The target is a nucleic acid-binding protein from Methanobrevibacter.

Target sequence: MTKPVFYDTDCLSSFLQINRIDLLKKEYSKIIISAKVKEELFDKNTPEKIKNRLTSIIQEGYVEIKDLEFGSAEFEQYYEFITDDKTEDIGKGELSVISLAIVKNGILASNNLNDVCYFVKKYNLEHVTTSKIIVTCYEKRYLTFDEADKIWKELLKNPKHPQMSFKDFYDKNDKMCYE

Starting nanobody, numbered sequentially along the chain: DVQLVESGGGLVQAGGSLRVSCAASGRTSNTWYYGWFRQAPGKEREFVAAILWIAGDTYYADSVKGRFTISRDSAKNTVYLQMNSLKPEDTAVYYCAALLSKDYRLMFLPEGYDYWGQGTQVTVSS

The predicted pose of the binder on its target:
Amino acid sequence: MTKPVFYDTDCLSSFLQINRIDLLKKEYSKIIISAKVKEELFDKNTPEKIKNRLTSIIQEGYVEIKDLEFGSAEFEQYYEFITDDKTEDIGKGELSVISLAIVKNGILASNNLNDVCYFVKKYNLEHVTTSKIIVTCYEKRYLTFDEADKIWKELLKNPKHPQMSFKDFYDKNDKMCYE
Amino acid sequence: DVQLVESGGGLVQAGGSLRVSCAASGRTSNTWYYGWFRQAPGKEREFVAAILWIAGDTYYADSVKGRFTISRDSAKNTVYLQMNSLKPEDTAVYYCAALLSKDYRLMFLPEGYDYWGQGTQVTVSS
Repeated sequence: MTKPVFYDTDCLSSFLQINRIDLLKKEYSKIIISAKVKEELFDKNTPEKIKNRLTSIIQEGYVEIKDLEFGSAEFEQYYEFITDDKTEDIGKGELSVISLAIVKNGILASNNLNDVCYFVKKYNLEHVTTSKIIVTCYEKRYLTFDEADKIWKELLKNPKHPQMSFKDFYDKNDKMCYE
Repeated sequence: DVQLVESGGGLVQAGGSLRVSCAASGRTSNTWYYGWFRQAPGKEREFVAAILWIAGDTYYADSVKGRFTISRDSAKNTVYLQMNSLKPEDTAVYYCAALLSKDYRLMFLPEGYDYWGQGTQVTVSS
């Protein structure tokens, strides 16, 4: 049984954008997002293809939406973050997912290293990025090199992704938050 | 000390809308929550809505959720309560209050709040 994986908006939207949710199904059992992340993904400015693809996987039962129930441990963790000077400026969607990952002992799937590495180090969180998930899929032979390279070129359109080739990223073996 | 002055109350027909305001002044930097409470004749003061000032997170009583919106204007140190789809049951004196504790469990409790305004009457006619 794999640990639950909690996705922030950017990481999940990357897989919806390239239409490769199948890779997440092969590596992980379920997508978990917060109610706040769901709101962000269904925002009026989100492309309709993203909303349609998300709706489809929700209807399949592959996505679990977790609310931060008032007074729960995950709410208290979130509340601590939004009232702390060091963390209050981080997006609430992101903080909600980080709080869930901490309390539920899960994996945080997020691309925003500037914000999340603080939490990864402080709370000893397991953490993956979109880029590292693609590397894992290549290493597990879910993707050939050519397939991974093609996916990577689509991901490069997002400036938050590592701006290098798939080969160079793979060879660099960046430890991300875990230096 | 925090001084709170409510305004904007009045008479409105059922189904109508009204916005009440609360201007905060004095030593406001230690305030964690501003809350709206209401008191109908013969009833206890009850929680309506609160806003966590620094973060902007909002909380609502079940009876008003979806109809009322609390908001803030940080530049004016002012809190607003937008009341839509008003019902005769919403008739009450509306009070603004300031809570100096970050303990979220106190935000629902009138007795937890440190400073209060004078109240503004809201009357909803049939």

All structures here came from modelling, and every effect on binding was predicted from those modelled interfaces rather than measured.

The first candidate carried Y104W in the binder's CDR3. Y104 lay against target F70, G71, F75, E76 and Y79, where a loop meets a helix, and hydrogen-bonded to E76. This candidate ranked lower than the starting design, which remained the reference. Tryptophan reached the same residues and kept the hydrogen bond, so the contacts did not explain the loss.

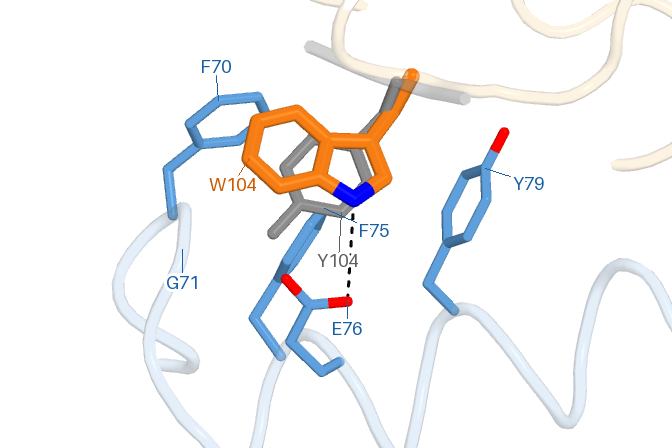
Y104W beside target F70, G71, F75, E76 and Y79, with the old side chain in gray, the new one in orange and target residues in blue. The close-ups each come from a single predicted structure, whose polar contacts are dashed; a bond that most other predictions lack is treated as absent in the text.

The next candidate combined Y104W with I54K in CDR2, where the isoleucine only grazed target I82 and E88. Predicted affinity increased, and the pair became part of the reference. K54 rested against E88, in a target loop, and formed a salt bridge with it, while W104 covered the same patch as the tyrosine without the bond to E76. Since Y104W alone had lowered the ranking, the new charge pair was the likely source of the gain, although I54K was never tested separately.

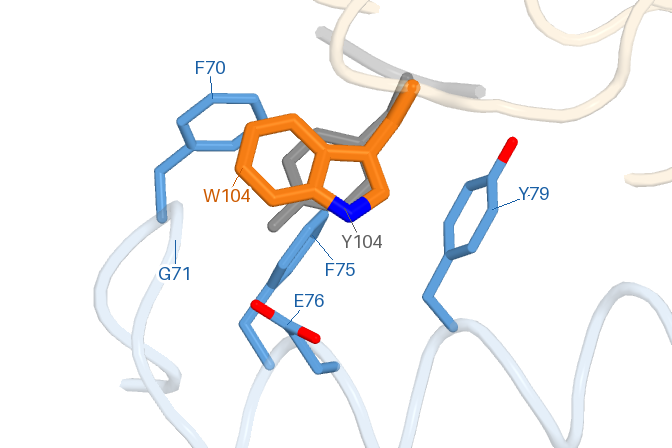
Y104W among target F70, G71, F75, E76 and Y79.

W32Y and K54L were then made together. In CDR1, W32 leaned on target T83, while K54 supplied the salt bridge to E88. The candidate ranked far lower, and the model could not place it on the target with confidence. Leucine cannot pair with a carboxylate, and tyrosine offers less surface than tryptophan, but either replacement or both could have been responsible.

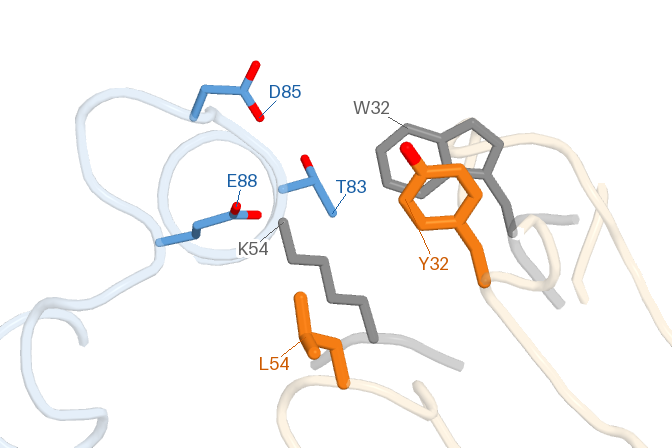
K54L and W32Y near target T83, D85 and E88.

Another pairing joined Y33R in CDR1 with W104S. Binder Y33 packed against target Y79 and hydrogen-bonded to it, and W104 spanned the patch from F70 to Y79. Predicted affinity fell sharply. R33 hardly reached Y79, and S104 retained only a contact with Y79 while forming a hydrogen bond to E76. Binder Y59 also lost touch with target F70. Stripping two rings from such an aromatic surface probably cost more than a polar bond could repay, though their separate contributions were unknown.

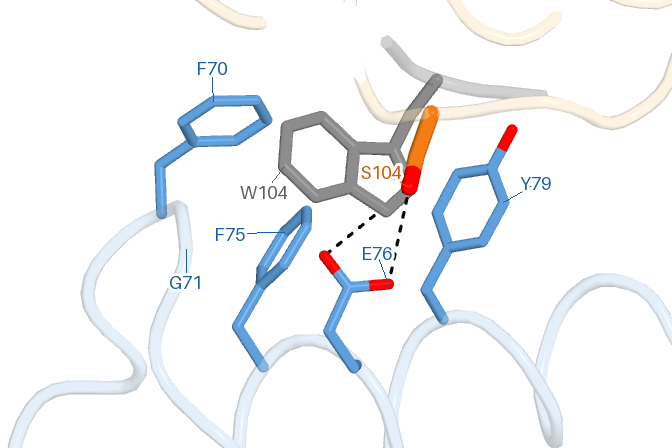
W104S facing target F70, G71, F75, E76 and Y79.

K102Q changed a CDR3 residue whose contact with the target was a backbone hydrogen bond to Y79. The result ranked far below the reference, with no reliable docked arrangement. Glutamine has the same backbone atoms, so that bond offered no explanation. The lysine's charge, or its influence on the loop's shape, may have mattered.

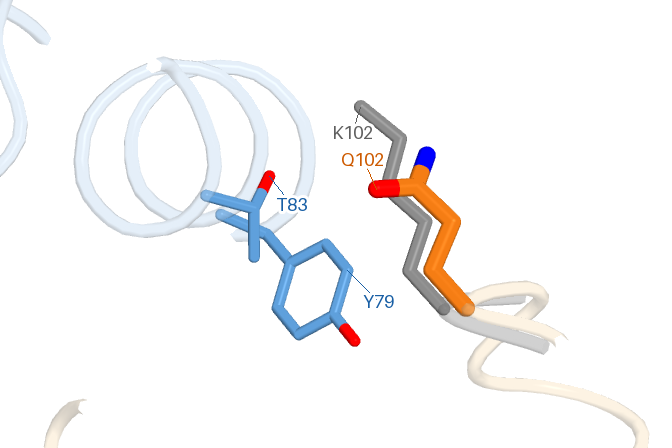
K102Q laid onto the earlier design's pose, with target Y79 and T83.

Farther along CDR3, M107L replaced a methionine that sat against target F70. The ranking was essentially unchanged, and the reference kept its methionine. Leucine met F70 as well, suggesting that either of these similarly sized hydrophobic side chains could serve there.

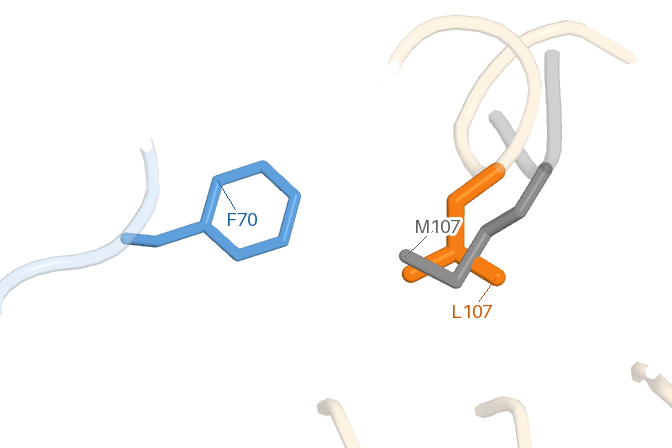
M107L next to target F70.

In CDR2, D57Y replaced the aspartate that formed a salt bridge with K92 on a target helix. Predicted affinity decreased greatly, and the position of the binder became uncertain. A neutral, bulky ring could not reproduce the charge pair, which was a plausible reason for the loss.

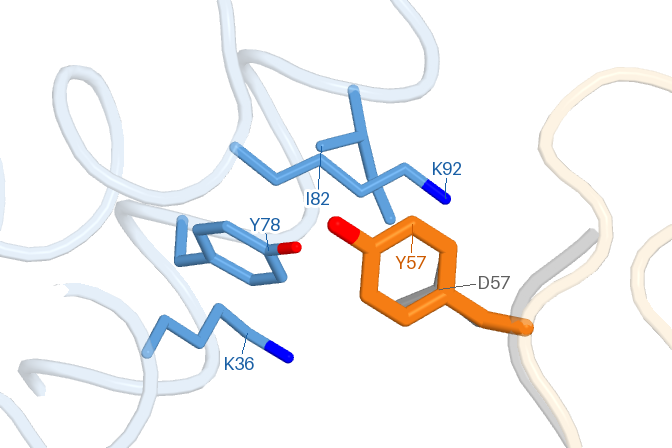
D57Y laid onto the earlier design's pose, with target K36, Y78, I82 and K92.

The following candidate carried Y59R, at a CDR2 tyrosine that nestled against target F70 and F75. It ranked much lower. Arginine still touched F70 but no longer F75. These two phenylalanines apparently suited a broad aromatic ring better than a flexible, charged chain.

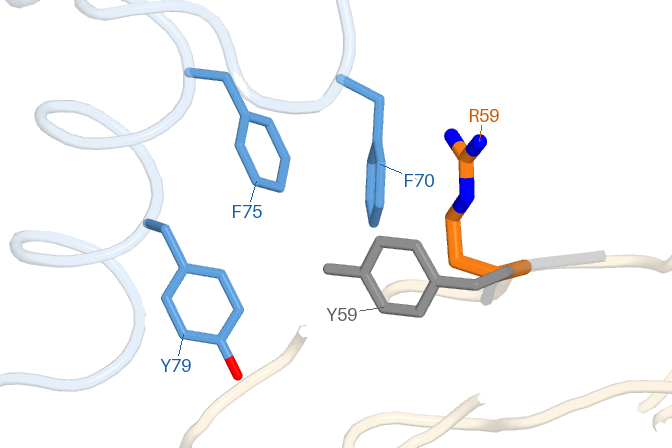
Y59R with target F70, F75 and Y79.

A55P and D57P introduced two prolines into CDR2. A55 contacted target I82 and hydrogen-bonded through its backbone to K92, the same lysine that D57 paired with. A large decrease in predicted affinity followed, and no dependable model of the complex emerged. Proline restricts the backbone and carries no charge, so the pair may have distorted the loop as well as removing the salt bridge. Neither replacement was tested alone.

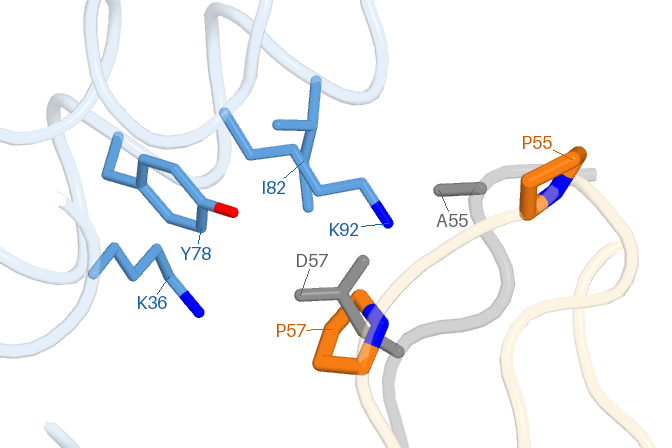
D57P and A55P laid onto the earlier design's pose, with target K36, Y78, I82 and K92.

L52S altered the CDR2 leucine that lay across Y79 and I82 on the target's helix. This candidate ranked far lower and could not be docked convincingly. Serine is short and polar, and it probably left uncovered a hydrophobic surface that leucine had filled.

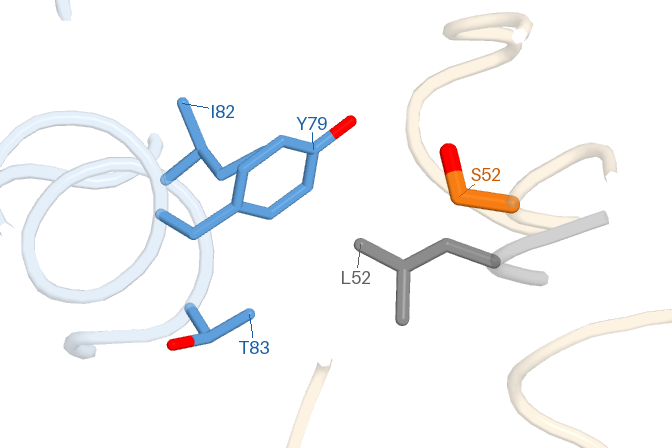
L52S near target Y79, I82 and T83.

Y33F removed just the hydroxyl from the CDR1 tyrosine that both touched target Y79 and hydrogen-bonded to it. The candidate ranked higher and became the reference. F33 kept the ring contact without the hydrogen bond. The ring thus seemed to be the useful part, and the hydroxyl may have cost more to strip of water than its bond returned.

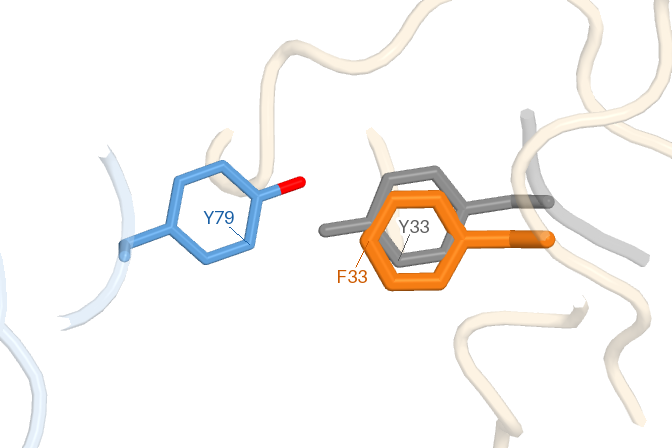
Y33F against target Y79.

K102Y put a ring on the CDR3 residue that bonded to target Y79 through its backbone. Relative to the new reference, predicted affinity dropped steeply. Yet Y102 preserved the backbone bond and added packing against Y79, and binder K54 gained a salt bridge to target D85. The contacts therefore did not account for the result. Both glutamine and tyrosine removed a positive charge, which may have been useful near the target's acidic residues.

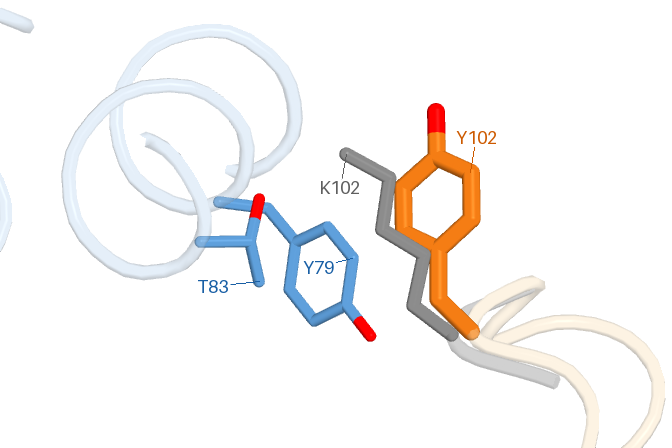
K102Y beside target Y79 and T83.

F108M exchanged the CDR3 phenylalanine that rested on target F70 for methionine. Predicted affinity increased, and this replacement was carried forward into the reference. M108 contacted the same F70, with no new partner to explain the gain. Its flexible hydrophobic chain may have fitted around that ring more easily than a second rigid ring did.

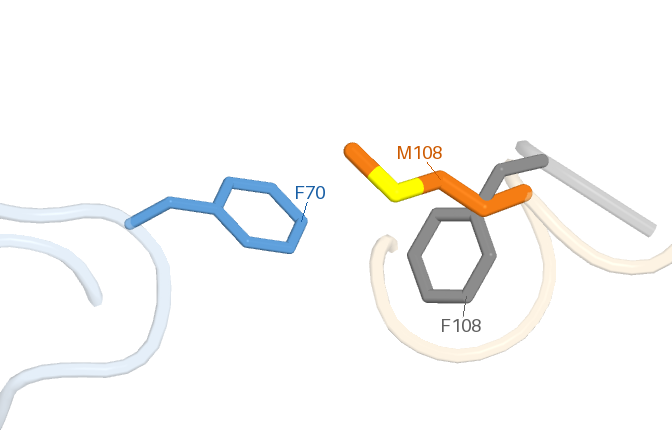
F108M next to target F70.

Y59N placed a small amide where the binder's tyrosine met target F70 and F75. The candidate ranked far beneath the reference. N59 kept F75 and formed a hydrogen bond to Y79, but lost F70. Elsewhere, binder D57 gained packing with target Y78 and K92, while both the L52 contact and the K102 backbone bond to target Y79 disappeared. As with arginine, only one phenylalanine remained engaged, suggesting that the tyrosine was valuable for spanning both.

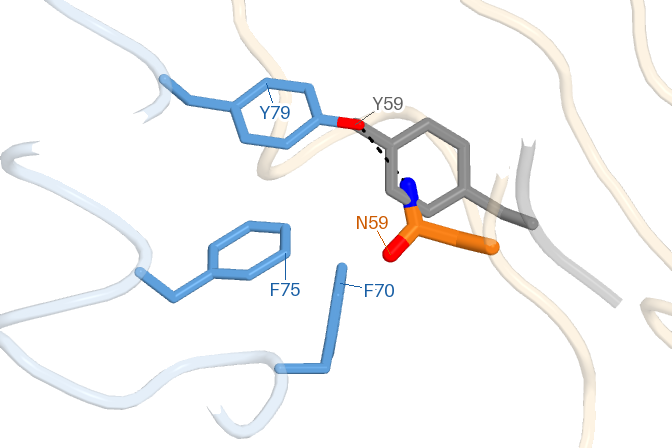
Y59N with target F70, F75 and Y79.

D57Y was also tried alongside Y59E. In the reference, D57 hydrogen-bonded to target Y78, touched I82 and paired with K92, while Y59 covered F70 and F75. This combination ranked lower and was not kept. Y57 now lay against F70 and F75, E59 touched only F70, and binder A55 lost its backbone bond to K92. The new tyrosine may have partly taken over the role of Y59, which would fit a milder loss than in the other candidates that changed either position, but it did not restore the links to K92.

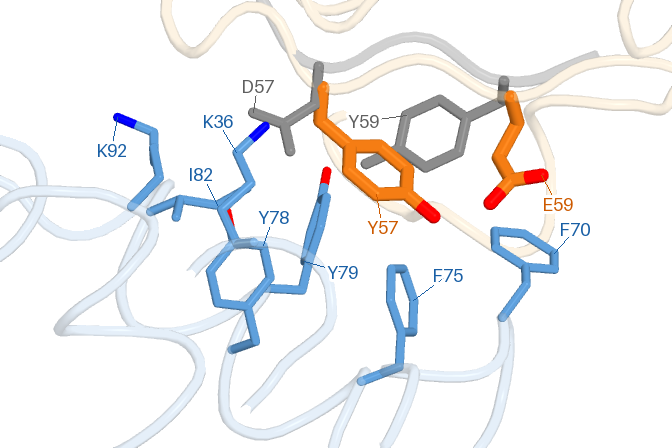
D57Y and Y59E with target K36, F70, F75, Y78, Y79, I82 and K92.

The best design overall carried Y33F, I54K, Y104W and F108M. It ranked far higher than the starting nanobody, and its interface was predicted with confidence.

Final sequence: DVQLVESGGGLVQAGGSLRVSCAASGRTSNTWFYGWFRQAPGKEREFVAAILWKAGDTYYADSVKGRFTISRDSAKNTVYLQMNSLKPEDTAVYYCAALLSKDWRLMMLPEGYDYWGQGTQVTVSS

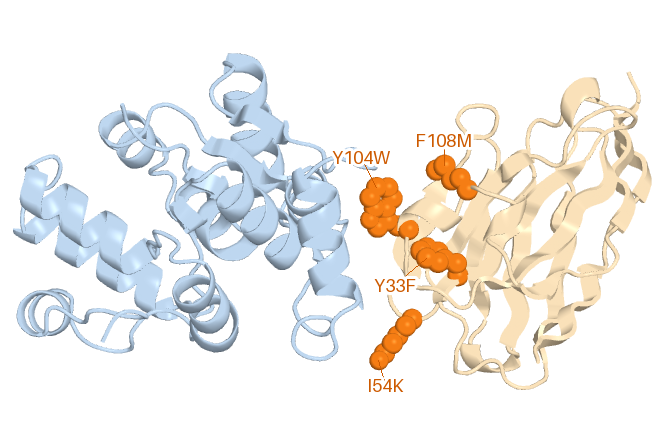
The whole final complex, with the target in pale blue, the binder in pale orange and side chains that differ from the start as orange spheres.

For this target, the predictions favored hydrophobic cover over F70, F75, Y79 and I82, with complementary charges alongside. On the binder, that meant leucine at 52, tyrosine at 59 to bridge the two phenylalanines, and phenylalanine in preference to tyrosine at 33. Against target F70, methionine or leucine served at binder position 107, and methionine was preferred to phenylalanine at 108. A large ring at 104 covered the broadest patch, though tryptophan showed no advantage of its own over tyrosine. Binder W32 and A55 were retained, but were only ever replaced together with other residues.

The favored charges were binder D57 opposite target K92 and binder K54 opposite target E88, along with K102, whose apparent importance went beyond its visible contact. The predictions argued against giving up these charges, putting small polar or charged side chains in place of the central hydrophobic ones, or adding the pair of prolines to CDR2. Extra hydrogen bonds or contacts were not in themselves a sign of higher predicted affinity.